# Mutating a minibinder against an Elizabethkingia anophelis sensor protein

The target is a putative two-component system sensor protein, with no kinase domain, from Elizabethkingia anophelis.

Target sequence: MSLNDQIKKDLIDFQLNSHFIYNTLNNIYASAVIKPEIVLEAVQSLANLFRYTSQEVDREFISIKTEMSYIKSFIFLEKLRLKNPGNVILIEEIEEDVLIPPMILIPFVENAFKHGDANDTNNPIFLKIEVKDRIVHFSQSNKIVIKQKDNKSGIRLESVISILKQNYANRWNLSIKKDLIYEVDLTIIAKT

Starting binder sequence: QKVLEVTLFPNHVIIKFKKGRKLRFYFKDPKDQFKELKEFLKENGFSDEELKDFFKDWFGLDEL

This is the structural model for those sequences.
């Protein structure tokens, strides 16, 4: 099975086997009753997640804005079930568009919501993406919460590292710190 | 030996421990980097169980 096939399988497994779809649909339904004005954006966000999986994940390279579009849709849907949606902070400073392999950033974001506590106001989920002079800097932090070991879904960091090695040669580094806070710092120099 | 931070570069890795120790390892063959890292950590006092936990927890590798 190719690396791209494995990455697609991991994303599909996350979407279907993590109860994500059921929770998302229930949250949209509850929003339609309480805050109907957001239902259009919620449905469009869900459709955007499936469009990425069906149309983008198989490509060799996509716009970083396409990767960020998925991430923003995913965050929007996760915020619907949060007591404090403002506890998720995304900063985008994209000065130029660059092409990246799909699924280079998404795994970190999805794992933050899977393994983190988005409701602890002392420890927000923080994401920042900076693109300037072909340099992509991605940073993320979230509180680590120990959950049940039976959760087998998720996108493996080894797959992201394989993408980096395959596409960037000497033009990347990845730092992960795990204490009470999970921290990620990824730097790549994008291809022309 | 509780690992605090792993920084992976194309040709080397830096591992920082919670008690302040730091290890730096340069890969001979990038295609074998995880196998080489496993042997390096074994030589630096990691047990077989610690190795299994480290690669699973930090890289998502169940078998190495």
């Amino acid at each position: 099975m190719s690396l791209n096939d494995q990455i697609k399988k991991d994303l599909i497994d996350f979407q279907l086997n993590s109860h994500f779809i059921y929770n998302t649909l229930n949250n949209i339904y509850a929003s339609a009753v309480i805050k109907p004005e957001i239902v259009l954006e919620a449905v469009q966000s869900l459709a955007n997640l499936f469009r990425y999986t069906s149309q983008e994940v198989d490509r060799e390279f996509i716009s970083i804005k396409t990767e960020m579009s998925y991430i923003k849709s995913f965050i929007f849907l996760e915020k619907l079930r949060l007591k404090n949606p403002g506890n998720v902070i995304l900063i985008e400073e994209i000065e130029e568009d660059v092409l990246i392999p799909p699924m280079i950033l998404i795994p970190f974001v999805e794992n933050a919501f899977k393994h983190g506590d988005a409701n602890d106001t002392n420890n927000p989920i923080f994401l920042k993406i900076e693109v300037k002079d072909r340099i992509v800097h991605f940073s993320q932090s979230n509180k680590i919460v120990i959950k049940q070991k039976d959760n087998k879904s998720g996108i493996r960091l080894e797959s992201v590292i394989s993408i980096l090695k395959q596409n960037y040669a000497n033009r990347w580094n990845l730092s992960i710190k795990k204490d009470l806070i999970y921290e990620v710092d990824l730097t790549i120099i994008a291809k022309t | 030996q509780k690992v605090l931070e792993v920084t992976l570069f194309p040709n080397h890795v830096i591992i920082k421990f919670k008690k302040g120790r730091k290890l730096r390892f340069y890969f001979k063959d990038p295609k074998d980097q995880f196998k080489e890292l496993k042997e390096f950590l074994k030589e630096n006092g990691f047990s077989d169980e610690e190795l299994k936990d480290f690669f699973k927890d930090w890289f998502g590798l169940d078998e190495l």

All structures and binding effects here are computational predictions, with no experimental measurements behind them.

## Step 1: Phe9Met

Following Phe9Met, the binder is predicted to bind more weakly. Phe9 sits in the loop just after the binder's first strand and rests against target Asn173. Methionine only grazes that residue and neighboring Trp172. Although binder Phe34 gains contact with target Glu158, a flexible chain seems a poor substitute for the flat ring, and Phe9 stays.

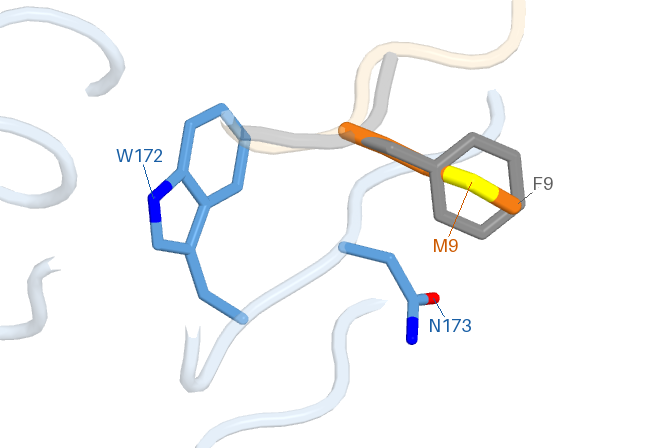
Phe9Met beside target Trp172 and Asn173, with the old side chain in gray, the new one in orange and target residues in blue. Throughout, dashed lines are the polar contacts of just the one model drawn; the description keeps to bonds found in a majority of the models.

## Step 2: Gly60Trp

The binder bearing Gly60Trp is modelled to engage the target less tightly than the best design so far, still the starting sequence. This loop glycine only brushes target Arg156, whereas tryptophan lies against Phe108, Asn111, Arg156 and Leu157. Binder Gln33 gains a hydrogen bond to target Lys165, but binder Phe59 loses its backbone bond to target Glu158. The added contact may come at the cost of a loop shape that suits glycine, so Gly60 remains.

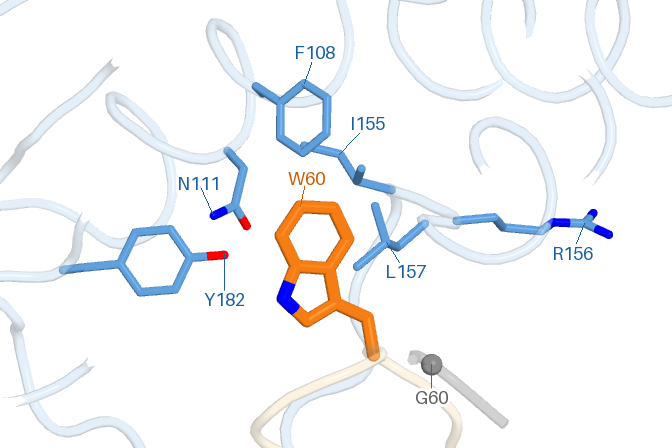
Gly60Trp with target Phe108, Asn111, Ile155, Arg156, Leu157 and Tyr182.

## Step 3: Leu61Ile

The Leu61Ile variant is predicted to bind more avidly than the best design so far. In the loop after the binder's second helix, both side chains lean on target Glu158, so the contacts don't explain the gain. Isoleucine branches closer to the backbone and may steady the loop while staying hydrophobic. Ile61 is carried forward.

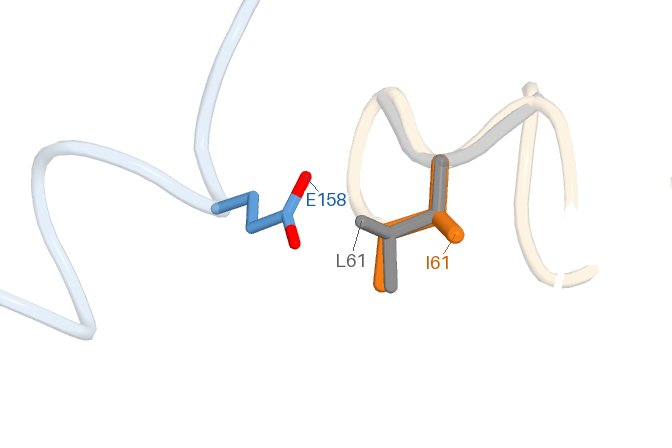
Leu61Ile next to target Glu158.

## Step 4: Pro10Gly/Asn11Asp/Gln33Met

Computationally, the binder carrying Pro10Gly/Asn11Asp/Gln33Met compares favorably with the best design so far. In the loop, Pro10 sits against target Ala169, Asn170 and Trp172, which glycine merely skims. Asp11 comes lightly up to target Asn170, where Asn11 had no lasting contact. On the binder's first helix, Met33 lies against target Lys165 as glutamine did.

Glycine may relax the turn, and methionine may suit the hydrocarbon stem of the lysine, but this step cannot separate their contributions from that of Asp11. All three mutations are kept.

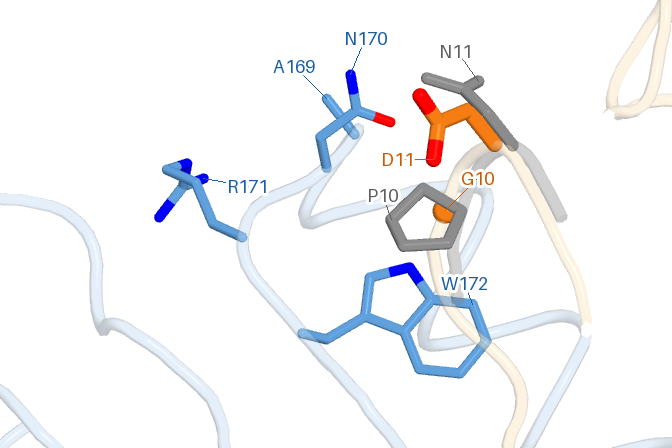
Pro10Gly and Asn11Asp near target Ala169, Asn170, Arg171 and Trp172.

## Step 5: Val6Leu/Gly10Asn/Trp58Phe

Val6Leu/Gly10Asn/Trp58Phe makes predicted binding weaker. Leu6 preserves the first strand's backbone pairing with target Ile176. Asn10 settles against target Ala169, Asn170 and Trp172, hydrogen-bonding to the last. On the second helix, Phe58 covers target Ile176 and Lys178 as tryptophan did, but binder Asp57 trades its backbone hydrogen bond to Lys178 for simple packing. That lost bond or the smaller ring may outweigh the new loop contacts. The set is dropped.

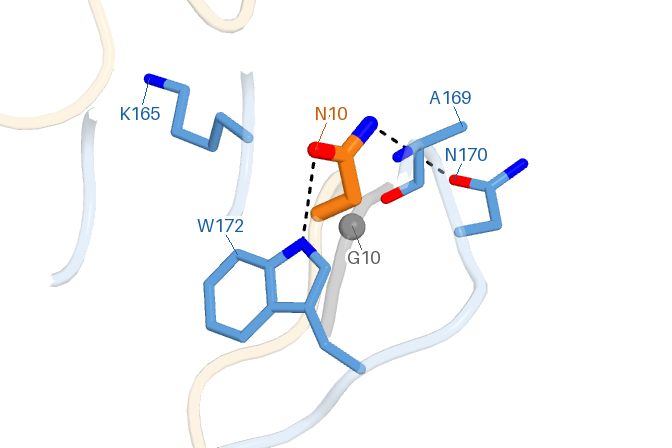
Gly10Asn among target Lys165, Ala169, Asn170 and Trp172.

## Step 6: Met33Ile/Gly60Val/Ile61Asn

With Met33Ile/Gly60Val/Ile61Asn included, the binder is expected to fall far short of the best design so far. Ile33 still meets target Lys165, and Val60, like the glycine in this design, has no lasting contact. Asn61, however, leaves target Glu158 and only brushes Lys152 and Ser153, while binder Asp57 loses its backbone bond to target Lys178. Losing the hydrophobic side chain at 61 is a plausible cause, though the other mutations may contribute. None is kept.

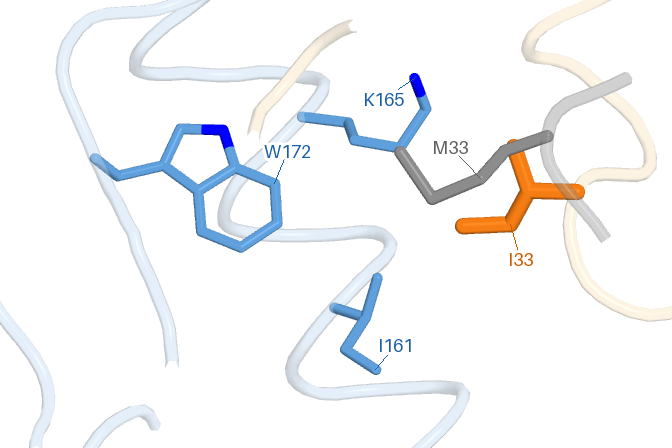
Met33Ile with target Ile161, Lys165 and Trp172.

## Step 7: Leu4Val/Leu8Arg/Phe9Met

After Leu4Val/Leu8Arg/Phe9Met, modelled binding is much weaker. Val4 keeps the backbone bond to target Lys178 and contact with Asp179, but no longer reaches Lys177. Leu8 nestles against target Ile161 and Trp172. Arginine keeps Trp172 and the backbone pairing with Leu174, and adds hydrogen bonds to Asn170 and the Trp172 backbone, yet gives up Ile161. Met9 rests on target Asn173, while binder Met33 loses target Lys165.

A charge in that hydrophobic spot is probably costly, though Phe9Met was already unfavorable alone. All three are discarded.

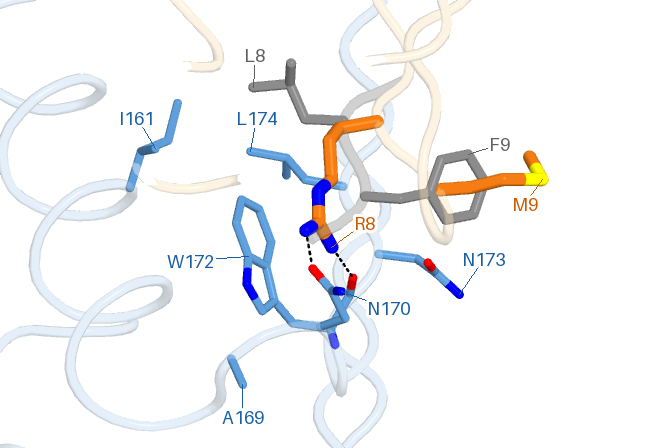
Leu8Arg and Phe9Met facing target Ile161, Ala169, Asn170, Trp172, Asn173 and Leu174.

## Step 8: Asp11Glu

The binder bearing Asp11Glu is predicted to hold the target less tightly than the best design so far. Glutamate preserves the charge but loses the light touch on target Asn170, and binder Met33 comes away from target Lys165. Charge alone is evidently not enough in this loop, so Asp11 stays.

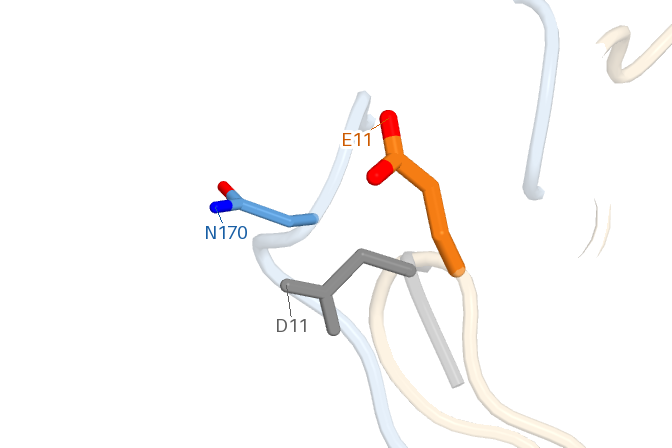
Asp11Glu near target Asn170.

## Step 9: Lys56Arg

The Lys56Arg variant is expected to bind about as well as the best design so far. Lys56, on the binder's second helix, has no persistent partner on the target, and arginine just reaches Lys149 and Ser153. Exchanging positive side chains at the fringe of the interface seems to matter little, and Lys56 is retained.

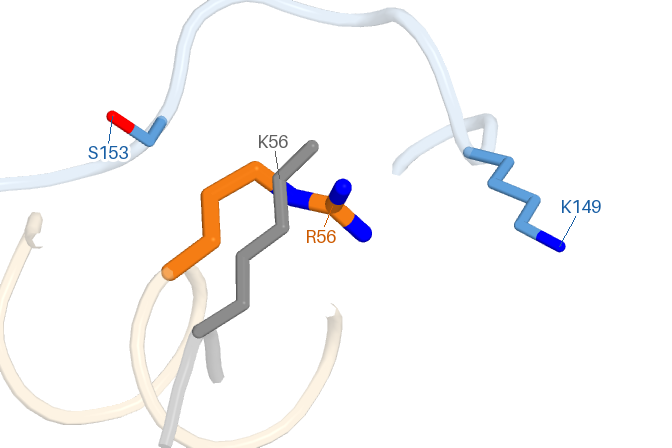
Lys56Arg with target Lys149 and Ser153.

## Step 10: Ile61Asp

In the calculations, the binder carrying Ile61Asp compares very unfavorably with the best design so far. Isoleucine leans on target Glu158, whereas aspartate holds no contact, plausibly because the two acids repel. The neighboring helix rearranges too. Binder Trp58 leaves target Lys178 for Ile161 and a backbone bond to Glu158, binder Phe59 shifts from Ile161 to Glu158, and binder Asp57 loses its bond to Lys178. Ile61 appears to help hold this segment in place, and it stays.

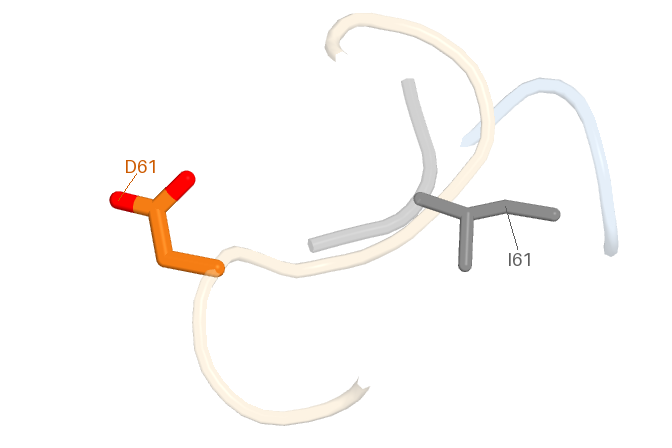
Ile61Asp, with the old binder superposed on the new pose and no target residue near enough to draw.

## Step 11: Gly10Tyr/Met33Asp/Gly60Met

Gly10Tyr/Met33Asp/Gly60Met weakens predicted binding. Tyr10 lies against target Lys165, Ala169 and Asn170, and Asp33 adds a salt bridge to the existing contact with Lys165. Met60 skims target Asn111, His115 and Gly154 through Arg156. These gains don't explain the outcome. Replacing two glycines may strain the loops, and an exposed salt bridge often contributes little because it competes with water. The set is not kept.

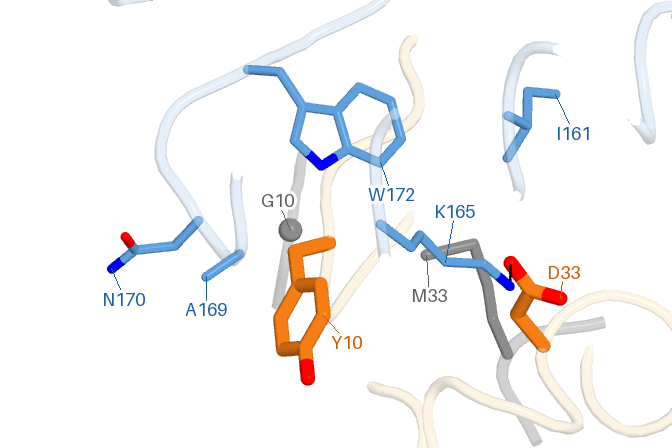
Gly10Tyr and Met33Asp with target Ile161, Lys165, Ala169, Asn170 and Trp172.

## Step 12: Asp11Ser

With Asp11Ser in place, the binder is expected to underperform the best design so far. Serine grazes target Asn170 just as aspartate does, but binder Met33 again loses target Lys165. Together with the glutamate result, this suggests that both short reach and negative charge matter at 11, perhaps by setting the shape of the loop. Asp11 remains.

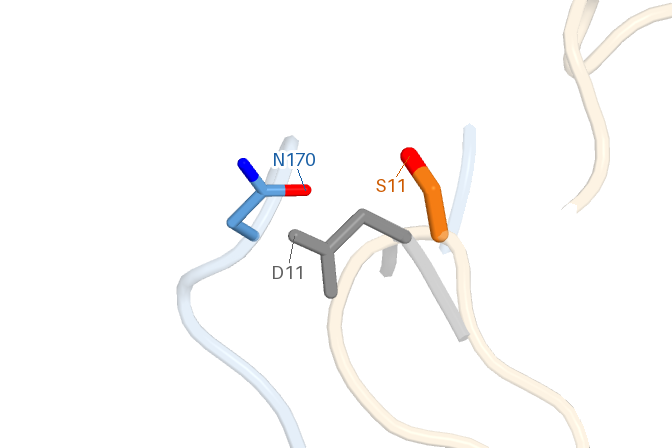
Asp11Ser beside target Asn170.

## Step 13: Val3Tyr/Phe9Ser/Gly10Tyr

Following Val3Tyr/Phe9Ser/Gly10Tyr, the binder is predicted to bind far more weakly. Near the binder's amino terminus, Tyr3 only brushes target Lys178, as valine did. Ser9 gives up the close contact with target Asn173, merely skimming it and Trp172, while Tyr10 presses against target Ala169 and Asn170. Removing the ring at 9 is a reasonable suspect given the first step, but bulk at 10 may also hurt. None is carried forward.

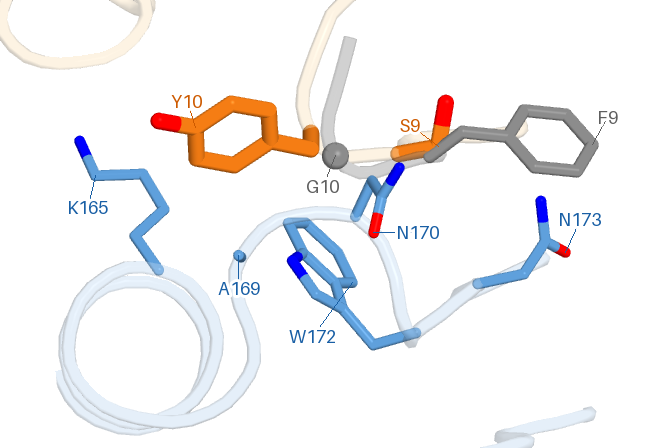
Gly10Tyr and Phe9Ser near target Lys165, Ala169, Asn170, Trp172 and Asn173.

## Step 14: Phe9Tyr/Gly10His/Asp57Ile

The binder bearing Phe9Tyr/Gly10His/Asp57Ile is modelled to grip the target less tightly than the best design so far. Tyr9 keeps a ring on target Asn173, and His10 makes fuller contact with target Ala169 and Asn170 than glycine does. Ile57 retains the backbone bond to target Lys178 and also packs against it, but removes a negative charge near that lysine. The contacts show no obvious loss, so the cost may lie in that charge or in loop strain. The set is dropped.

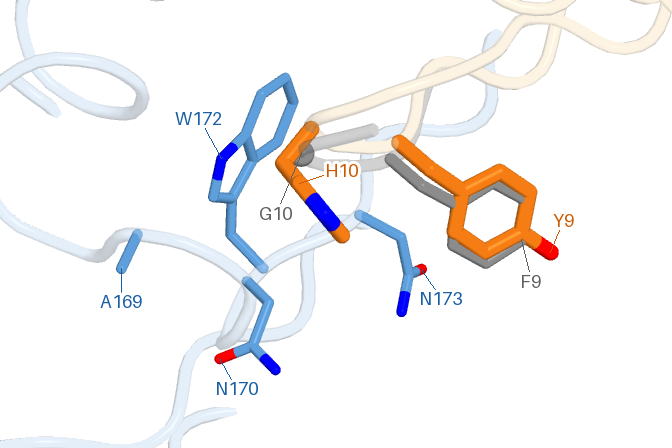
Gly10His and Phe9Tyr with target Ala169, Asn170, Trp172 and Asn173.

## Step 15: Glu5Asp

The Glu5Asp variant is predicted to bind about as avidly as the best design so far. The shorter acid, on the binder's first strand, still meets target Lys177 but loses the hydrogen bond to Ser175, and binder Leu4 also slips off Lys177. Those particular contacts appear dispensable. With nothing gained, Glu5 stays.

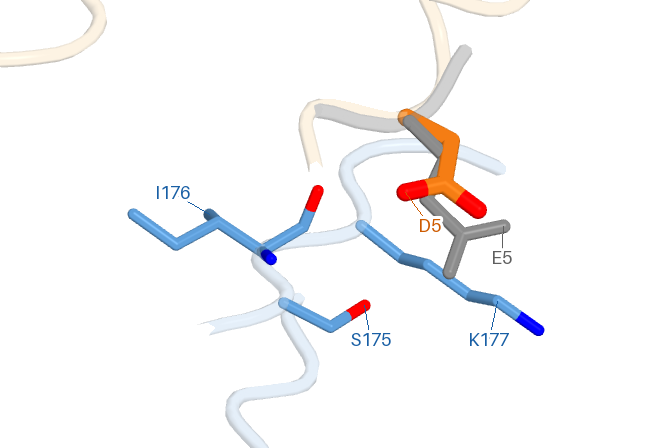
Glu5Asp across from target Ser175, Ile176 and Lys177.

## Step 16: Asp11Leu/Met33Gln/Trp58Tyr

Computationally, the binder carrying Asp11Leu/Met33Gln/Trp58Tyr fares far worse than the best design so far. Leu11 loses touch with target Asn170, Gln33 hydrogen-bonds to target Lys165 in place of methionine's packing, and Tyr58 still covers target Ile176 and Lys178. Binder Leu8 and Asp57 gain packing against target Leu174 and Lys178, respectively.

Against that, binder Thr7 and Phe9 lose their packing against target Ser175 and Asn173, and binder Pro30 loses its backbone bond to Lys165. The strand and loop seem to sit less well, consistent with the sensitivity of position 11, although no mutation is isolated here. All three are discarded.

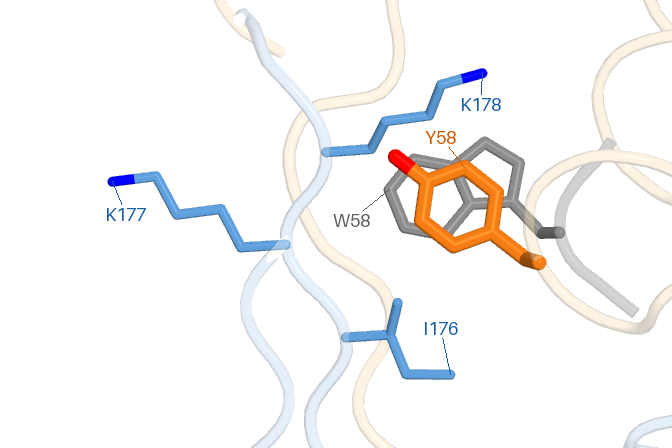
Trp58Tyr against target Ile176, Lys177 and Lys178.

## The final design and what the target favors

The best design overall comes from step 4 and carries Pro10Gly/Asn11Asp/Gln33Met/Leu61Ile. It is predicted to bind far better than the starting binder, with a confidently modelled interface.

Final binder sequence: QKVLEVTLFGDHVIIKFKKGRKLRFYFKDPKDMFKELKEFLKENGFSDEELKDFFKDWFGIDEL

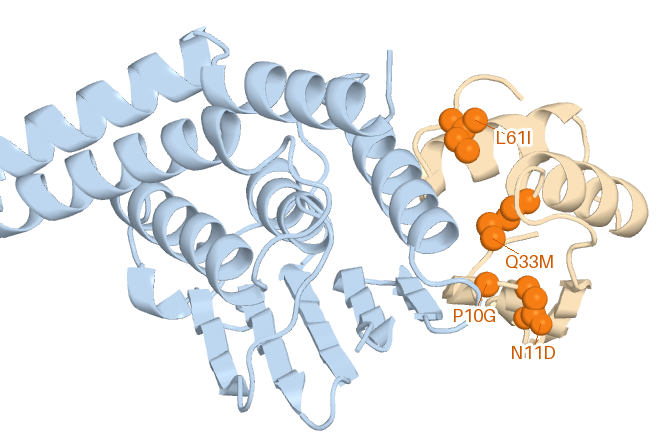
The whole final complex, with the target in pale blue, the binder in pale orange and side chains that differ from the start as orange spheres.

The predictions favor a binder that pairs a strand with the target's own, through backbone bonds from Leu4, Val6 and Leu8 to target Lys178, Ile176 and Leu174. Hydrophobic side chains flank this pairing: binder Leu8, Phe34 and Phe59 gather around target Ile161, and Trp58 covers target Ile176 and Lys178. Backbone bonds from binder Pro30 and Asp57 to target Lys165 and Lys178 secure the edges.

Single mutations support phenylalanine at binder position 9 over target Asn173, aspartate at 11 near Asn170, glycine over tryptophan at 60, and isoleucine at 61 against Glu158. Gly10, Met33 against target Lys165, and Trp58 are also favored, though only from combined mutations. Positions 5 and 56 tolerate the like-charged swaps tried.

The predictions argue against an acid at 61 and, less directly, against a neutral polar residue there or a charge at 8. They also discourage enlarging the loop glycines for extra contact, since every variant that does so is predicted to bind more weakly.